# Reading an antibody interface with a bacterial PIN domain protein

The starting design is an antibody Fv for which the model finds no dependable placement on its target, a bacterial PIN domain-containing protein.

Target: MKRVFLDANVLFTAAHNPSGKAALLMELAERVYWHLMTSELACEEARRNICIKFPDCLPRIEELCRSIHIVSHVHEMDCPLELPDKDKPIFMAAVQGRASHLLTGDLAHFGPFMNKASETQYIVIQTVSDFFLSFLSE

Starting design: VH: QVQLVQSGAEVKKPGASVKVSCKGSGYSLTGSIIHWVRQAPGQRLEWIGEILVPNNPIRYNQKFKGRVTLTVDISASTAYMELSSLRSEDTAVYYCARLWVLNLSRYIWGQGTLVTVSS VL: DVVMTQSPLSLPVTPGEPASISCRSSQSLVTALGTNSLNWYLQKPGQSPQLLIYGATSRVSGVPDRFSGSGSGTDFTLKISRVEAEDVGVYYCMQYKQEPFTFGQGTKVEIK

Co-folded model of the target and the binder:
């Protein structure tokens, strides 16, 4: 069973683009193809961005965050990756949740770590698109 | 042209097993959910289970509790449903249906396979 | 199991007239995305079922726009604005929110 941690930008996209791949990921998770998780920080960031850019979607992001497993805050753990301080808690929450995958669209900061599980605590870091491509090729 | 072609009608005795095949043409079955549904005479449609191709999960209606097995032969582009310990109430038309994971509106059905269970 | 209840079970119609089919679920079908896990199928005489509407409201490509789906939560409706002879058959709603996935009894639409 894939255990999939969602970064804030994935939650944001799912909430405002119901025909996109991020929303499809959530829909398939309800059929128990994989287990979804995220953190309070990711939910708060996504909710804040929805409130600014797509306020009519606020009920949707709130429902998504209520339905996804929330991993506890991990402020006391050292992050083994060279990430900006704001991104370290996202990765460490994925570690705490024992995620197999961390999905993010943040190529600027997570790009150097994409598809390098041996360097990322055996958590595959991918975009949603790459996650689906790898899934379809299995 | 994408199609699902099912195996022919079968007559079975109680206690036997049946294995219905569902062959896809056009494209690989990879990236699809294959559903199995049956319809007994004069009854509503009944969901049997589904398999996500190429690998897991397989999900079964618990009503069939250990009597049904869903498999796929990817190289043959064929899905199978095997139902064991047949009973007279298993007499039905059995359908396979294909749903594309990346396009949930794309949904096609096989022609159906009549399975008759009689003594 | 989620019980799906259709009404009416038999619906004789005159061509050109509207038709409306109700489907009620014993539990809410609303997803975390605010969509509804409900499909509508038509089984024409002697044929396998075909999908008409997915997600309660979304018409499949190629399905005429005289078909529309509506509703949310536990109450859903399929409407045909002007019934044509080719629309004859049995209509089923199906929920896919919770295993086992379950169908309504069917509504037989026929020309009177």
């Amino acid at each position: 069973m894939k255990r999939v941690f969602l970064d804030a930008n994935v939650l944001f996209t799912a909430a405002h683009n119901p025909s996109g791949k991020a929303a499809l990921l959530m829909e398939l998770a309800e059929r128990v193809y994989w287990h979804l998780m995220t953190s309070e920080l990711a939910c708060e960031e996504a909710r804040r961005n929805i409130c600014i850019k797509f306020p009519d979607c606020l009920p949707r992001i709130e429902e998504l965050c209520r339905s996804i497993h929330i991993v506890s805050h991990v402020h006391e753990m050292d992050c083994p990756l060279e990430l900006p301080d704001k991104d370290k808690p996202i990765f460490m929450a994925a570690v705490q949740g024992r995620a197999s995958h961390l999905l993010t669209g943040d190529l600027a900061h997570f790009g150097p770590f994409m598809n390098k599980a041996s360097e990322t605590q055996y958590i595959v870091i991918q975009t949603v698109s790459d996650f689906f491509l790898s899934f379809l090729s299995e | 042209q994408v199609q699902l072609v099912q195996s022919g009608a079968e007559v079975k005795k109680p206690g036997a097993s049946v294995k219905v095949s569902c062959k896809g043409s056009g494209y690989s079955l990879t990236g699809s959910i294959i559903h199995w549904v049956r319809q007994a005479p004069g009854q509503r449609l009944e969901w049997i289970g589904e398999i996500l191709v190429p690998n897991n999960p397989i999900r079964y209606n618990q009503k069939f509790k250990g009597r049904v097995t869903l498999t796929v032969d990817i190289s043959a582009s064929t899905a199978y449903m095997e139902l064991s310990s047949l009973r007279s109430e298993d007499t039905a038309v059995y359908y396979c249906a294909r749903l594309w994971v990346l396009n949930l509106s794309r949904y096609i059905w096989g022609q159906g396979t009549l399975v008759t269970v009689s003594s | 199991d989620v019980v799906m209840t259709q009404s009416p079970l038999s619906l004789p119609v005159t061509p050109g007239e509207p038709a409306s089919i109700s489907c009620r679920s014993s539990q809410s079908l609303v997803t975390a995305l605010g969509t509804n896990s409900l499909n509508w199928y038509l089984q024409k005489p002697g044929q396998s079922p075909q999908l008409l509407i997915y997600g309660a409201t979304s018409r499949v490509s190629g399905v005429p726009d005289r078909f529309s789906g509506s509703g949310s939560g536990t109450d859903f409706t399929l409407k045909i604005s002007r019934v044509e002879a080719e629309d004859v058959g049995v209509y089923y709603c199906m929920q896919y929110k919770q295993e086992p996935f379950t169908f309504g009894q069917g509504t037989k639409v026929e020309i009177k």

All structures and binding effects here come from calculation rather than experiment. Residues are numbered sequentially along each chain, not by an antibody scheme. Each mutant is built from and compared with the best design so far, called the reference.

## CDR-H2 and the third loops

Q: What follows from heavy-chain P57E/V101Y, in CDR-H2 and CDR-H3?

A: This mutant is predicted to bind worse. It adds a negative charge to one loop and a large ring to the other. Neither it nor the starting design sits reliably on the target, so contacts cannot explain the difference. The start remains the reference.

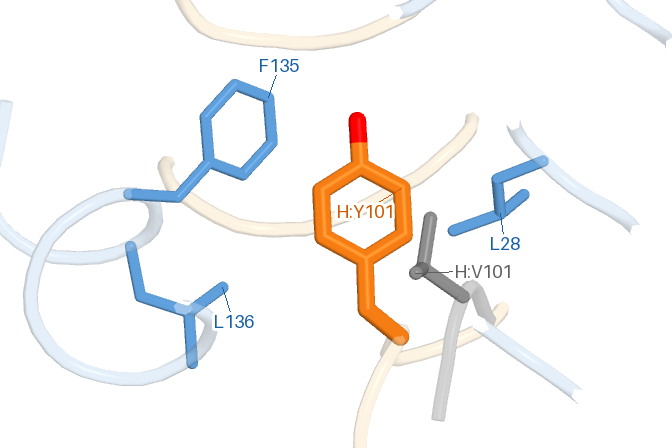
Heavy-chain V101Y is shown with the old side chain in gray, the new one in orange, and target L28, F135 and L136 in blue. Each close-up shows one of several predicted models, with close polar atoms joined by dashes; the text counts only contacts that most of the models share.

Q: How does heavy-chain P57F fare alongside light-chain E99Y, in CDR-L3?

A: The pair is predicted to be highly beneficial. The antibody now takes a defined position, with heavy-chain F57 against target Y33 and light-chain Y99 against target R31. Aromatic rings suit both partners, since they can lie along another ring or an arginine side chain, though neither replacement can be credited alone. Both enter the reference.

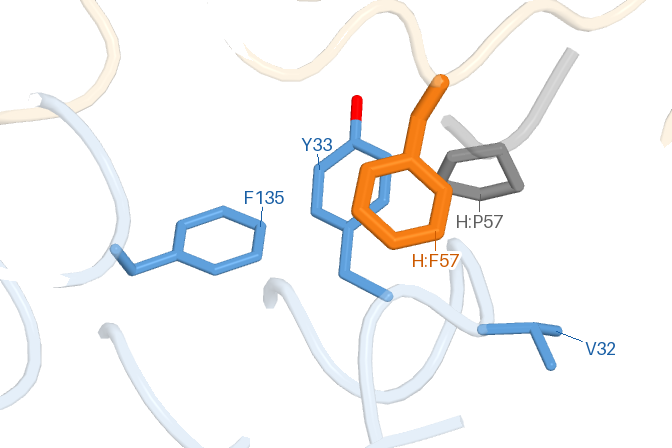
Heavy-chain P57F appears with target V32, Y33 and F135.

Q: What is the effect of heavy-chain R59K/L104F, in CDR-H2 and CDR-H3?

A: By the model, binding becomes far less likely. Heavy-chain R59 hydrogen-bonds to the backbone of target R31 and V32, residues that lysine only grazes. Heavy-chain F104 still meets target L24 and E27, as leucine does, while heavy-chain I33 loses its packing against target Y33. Losing arginine's branched hydrogen-bonding group may matter, but so may the bulkier ring. Neither is kept.

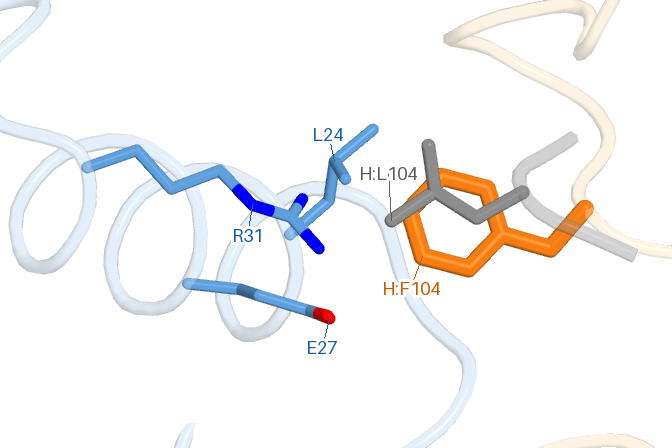
Heavy-chain L104F is drawn with target L24, E27 and R31.

Q: What happens with heavy-chain N55L, in CDR-H2, plus light-chain K97R, in CDR-L3?

A: The combination is predicted to be strongly deleterious. In the reference, heavy-chain N55 rests on target F135 and hydrogen-bonds to its backbone and to target E138, while light-chain K97 forms a salt bridge with target E30. Leucine removes a polar group, and arginine reshapes a positive one. The mutant has no reliable placement to help separate these effects, and it is dropped.

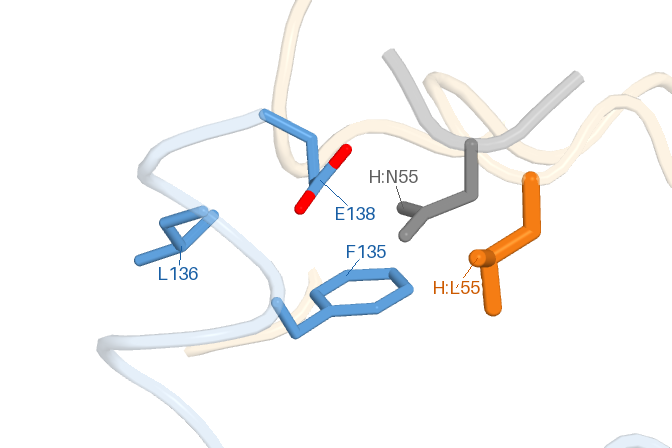
Heavy-chain N55L is shown with target F135, L136 and E138.

Q: And heavy-chain N55F on its own?

A: It is predicted to bind much worse, so the reference stands. Phenylalanine cannot make asparagine's hydrogen bonds to target F135 and E138, and its rigid ring may be too bulky to find useful packing in exchange. That is an inference, since the model no longer settles on a bound arrangement.

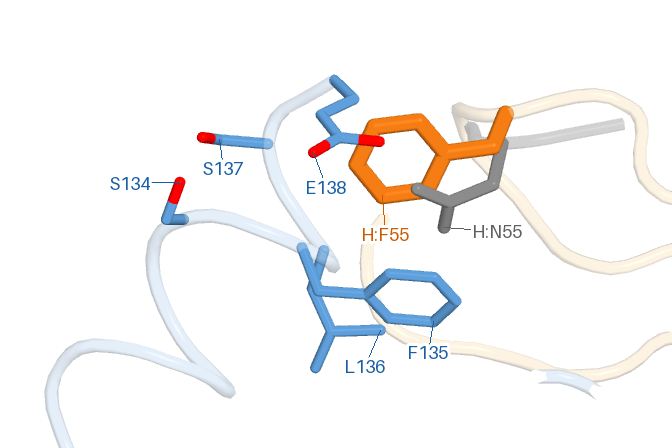
Heavy-chain N55F is laid onto the earlier design's pose, beside target S134 through E138.

## Around target E30, R31 and Y33

Q: What comes of heavy-chain I33L, in CDR-H1, with light-chain Y99W?

A: This mutant is far less likely to bind, by the model, and is set aside. Heavy-chain I33 lies against target R31 and Y33, and light-chain Y99 also leans on R31. Moving a branch and enlarging a ring could both disturb the fit around that arginine, but the mutant's position is too uncertain to tell.

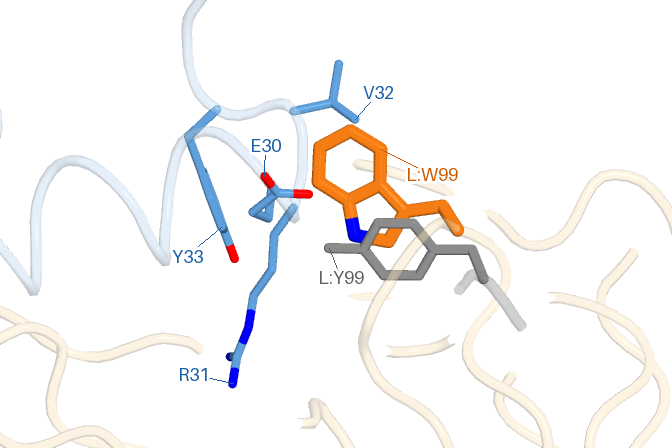
Light-chain Y99W appears with target E30, R31, V32 and Y33.

Q: How does heavy-chain E50Y, at the start of CDR-H2, compare?

A: This replacement is predicted to be highly deleterious and is not kept. Heavy-chain E50 forms a salt bridge with target R31 and a hydrogen bond with target Y33. Tyrosine removes the charge and needs more room, either of which could explain why the antibody's position becomes uncertain.

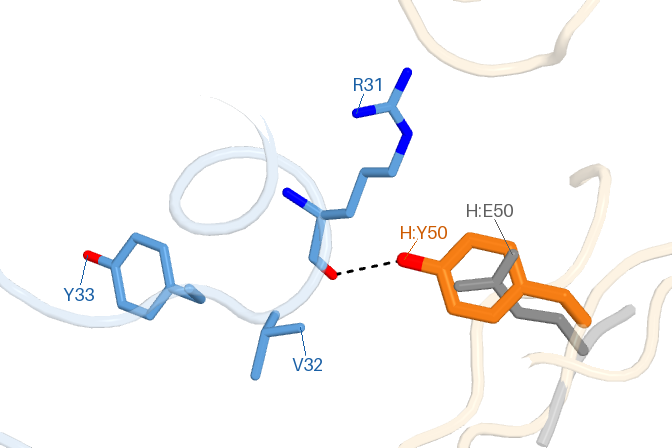
Heavy-chain E50Y is drawn with target R31, V32 and Y33.

Q: What does light-chain Y99N do?

A: Predicted binding is worse, and tyrosine stays. Its ring lies against target R31, whereas the short asparagine makes no lasting contact with the target. Heavy-chain R59 gains packing on R31, but light-chain K97 loses its salt bridge to target E30. The ring may therefore both supply a contact surface and help position its loop.

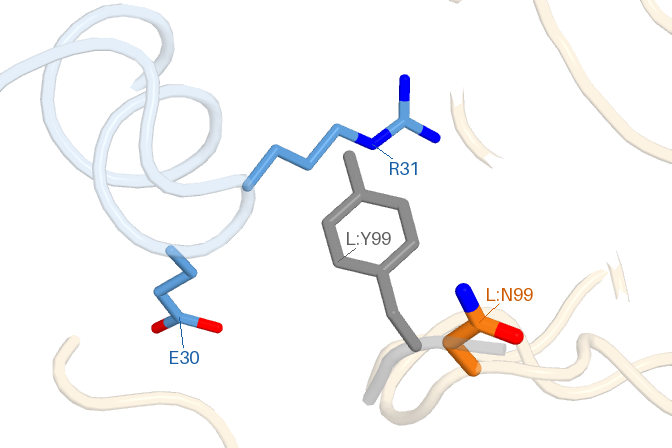
Light-chain Y99N is shown beside target E30 and R31.

Q: What about light-chain K97N, in the same loop?

A: The mutant is predicted to bind far worse and is dropped. Lysine pairs with target E30, while the shorter, uncharged asparagine finds no consistent partner. Because this is a single replacement, it suggests that the salt bridge is an important part of the interface.

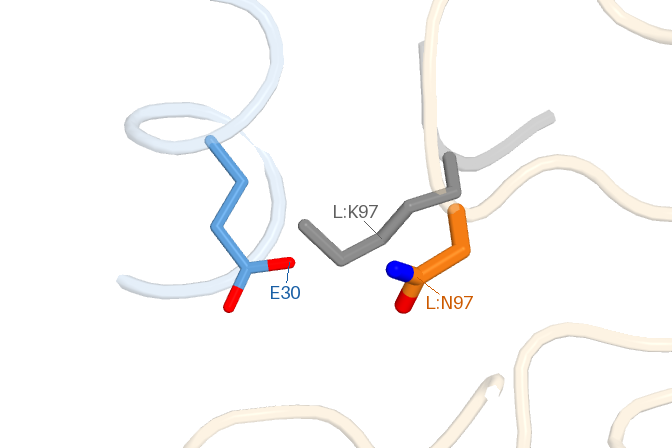
Light-chain K97N appears with target E30.

## CDR-H2 and the first loops

Q: How does heavy-chain L52F/N55L, both in CDR-H2, turn out?

A: The pair is predicted to be beneficial and becomes part of the reference. Heavy-chain L52 touches target Y33 and F135, whereas F52 touches Y33 and W34. Heavy-chain L55 gives up asparagine's hydrogen bonds and settles against target K2 and W34. Nearby, heavy-chain P54 shifts from target E138 to F135, and heavy-chain F57 reaches target M1.

Broader nonpolar packing seems to outweigh the lost hydrogen bonds. N55L fares very differently with light-chain K97R, so its own contribution is unresolved.

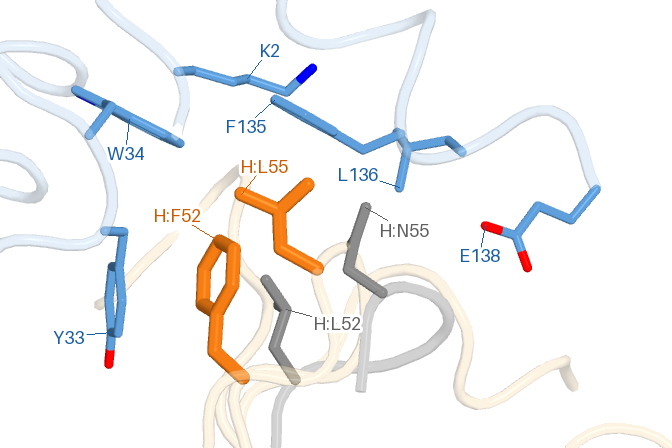
Heavy-chain L52F/N55L is drawn with target K2, Y33, W34, F135, L136 and E138.

Q: What is the result of heavy-chain F52V?

A: Binding is much less likely, by the model, so phenylalanine remains. Valine keeps the contact with target Y33 but loses W34, and heavy-chain L55 gains contact with Y33. A small branched side chain apparently cannot span both target rings.

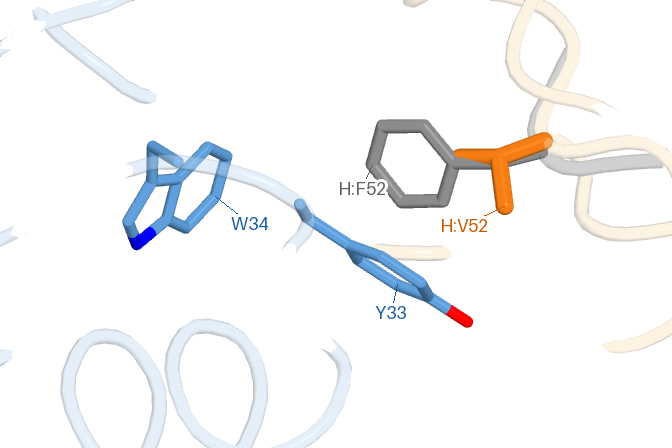
Heavy-chain F52V is shown with target Y33 and W34.

Q: How does heavy-chain F52I do with light-chain A32G, in CDR-L1?

A: Together they are predicted to be strongly deleterious, and neither is retained. Isoleucine lacks the ring that meets target Y33 and W34. Light-chain A32 hydrogen-bonds to target E30 through its backbone, which glycine could also do, although it may loosen the loop. With no dependable placement, the cause stays open.

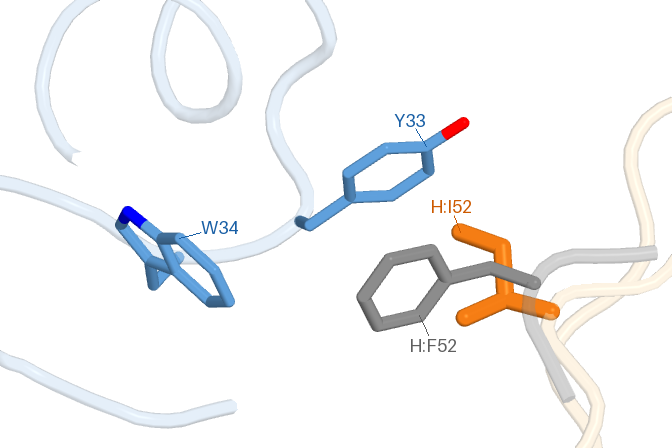
Heavy-chain F52I is laid onto the earlier design's pose, beside target Y33 and W34.

Q: What follows from heavy-chain P54M, in CDR-H2, with light-chain L33F, in CDR-L1?

A: This mutant is predicted to bind much worse, leaving the reference unchanged. Heavy-chain P54 rests on target F135. Light-chain L33 fits among the target's helical residues A23, M26 and L64, with a backbone hydrogen bond to target R60. Methionine may relax a loop that proline stiffens, and phenylalanine may crowd the leucine site, but the model gives no settled arrangement to check.

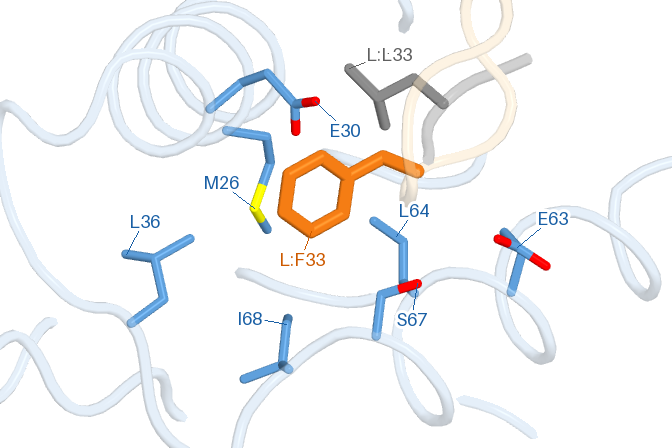
Light-chain L33F appears with target residues including M26, E30, E63, L64 and S67.

Q: What is the effect of heavy-chain T30Y/F52Y, in CDR-H1 and CDR-H2?

A: By the model, this mutant is far less likely to bind, and it is discarded. Heavy-chain T30 only brushes target F135, L136 and E138, and tyrosine adds considerable bulk there. At heavy-chain position 52, it adds a polar hydroxyl to the ring facing target Y33 and W34. Either could upset the fit, and the uncertain placement does not show which.

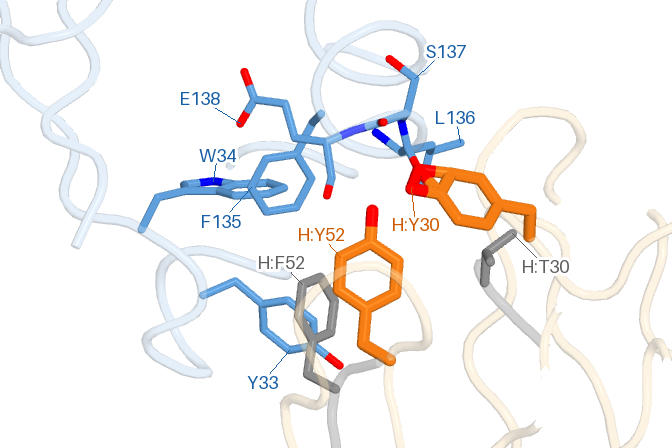
Heavy-chain T30Y/F52Y is drawn with target Y33, W34 and F135 through E138.

## Along the target helix bearing E27, E30 and R31

Q: What happens with heavy-chain L99E, in CDR-H3?

A: It is predicted to bind better and becomes the reference. Leucine has no persistent contact with the target, whereas glutamate forms a salt bridge with target R31. Heavy-chain R59 also gains packing on target V32, and light-chain Y99 gains a hydrogen bond to the backbone of target R31. The likely benefit is a complementary charge at a previously idle position.

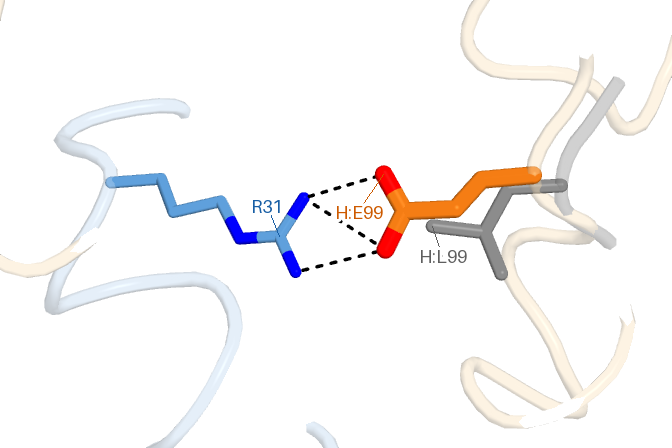
Heavy-chain L99E is shown with target R31.

Q: How does light-chain T31K, in CDR-L1, compare?

A: It is predicted to be roughly neutral, so threonine stays. Both side chains lie against target E30, and lysine adds packing and a salt bridge with target E27. Meanwhile, light-chain L33 loses its backbone hydrogen bond to target R60. The gain and loss may cancel, so a new salt bridge need not improve a design.

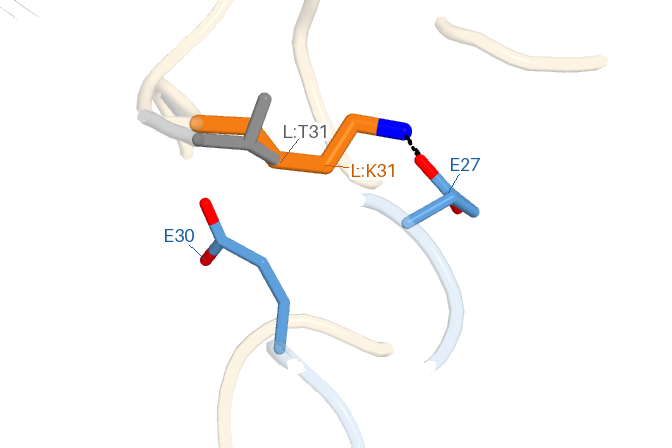
Light-chain T31K appears with target E27 and E30.

Q: What comes of light-chain A32V/T35R, also in CDR-L1?

A: Predicted binding is about the same, and the pair is not adopted. Valine preserves alanine's backbone hydrogen bond to target E30 and adds packing on target E30, L64 and S67. Light-chain T35 has no regular target partner, and arginine only skims target P18. The contacts do not explain why the added packing brings no clear gain.

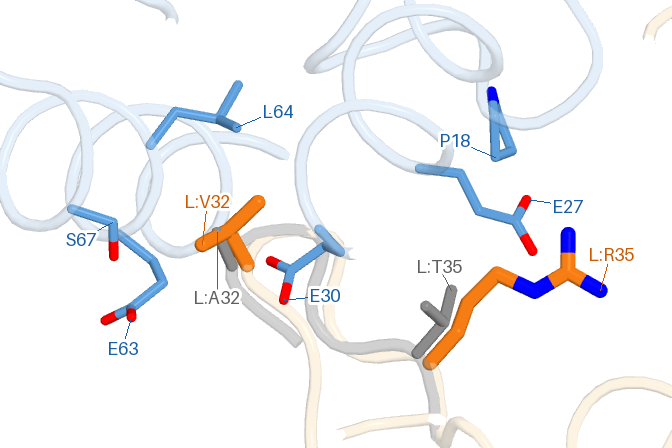
Light-chain A32V/T35R is drawn with target P18, E27, E30, E63, L64 and S67.

## The whole interface

The best design carries heavy-chain L52F/N55L/P57F/L99E and light-chain E99Y. It is predicted to bind far better than the start, and the model places it with confidence.

Final design: VH: QVQLVQSGAEVKKPGASVKVSCKGSGYSLTGSIIHWVRQAPGQRLEWIGEIFVPLNFIRYNQKFKGRVTLTVDISASTAYMELSSLRSEDTAVYYCAREWVLNLSRYIWGQGTLVTVSS VL: DVVMTQSPLSLPVTPGEPASISCRSSQSLVTALGTNSLNWYLQKPGQSPQLLIYGATSRVSGVPDRFSGSGSGTDFTLKISRVEAEDVGVYYCMQYKQYPFTFGQGTKVEIK

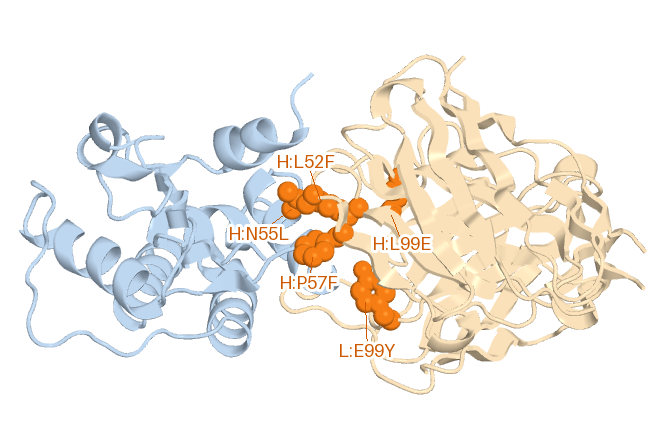
The final complex is shown with the target in pale blue, the binder in pale orange, and side chains that differ from the start as orange spheres.

The predictions favor complementary charges around target E30 and R31: lysine at light-chain 97 for the first, and glutamate at heavy-chain 99 for the second. Light-chain Y99 lies along R31 and, like heavy-chain R59, hydrogen-bonds to the target backbone there. Heavy-chain E50 supplies a hydrogen bond to target Y33.

Around target Y33 and W34, they favor phenylalanine at heavy-chain 52 and 57, supported by heavy-chain I33 and L55. Other nonpolar side chains complete the modelled interface. Heavy-chain P54, V101 and L102 cover the patch of target F132, F135 and L136, while heavy-chain L104 and light-chain L33 rest on target helices.

The predictions disfavor valine at heavy-chain 52, tyrosine at heavy-chain 50, phenylalanine at heavy-chain 55, and asparagine at light-chain 97 or 99. Conservative swaps such as heavy-chain R59K or I33L and light-chain K97R also call for caution, as do larger rings at heavy-chain 104 and light-chain 33 or 99, although each of these appears only in a pair.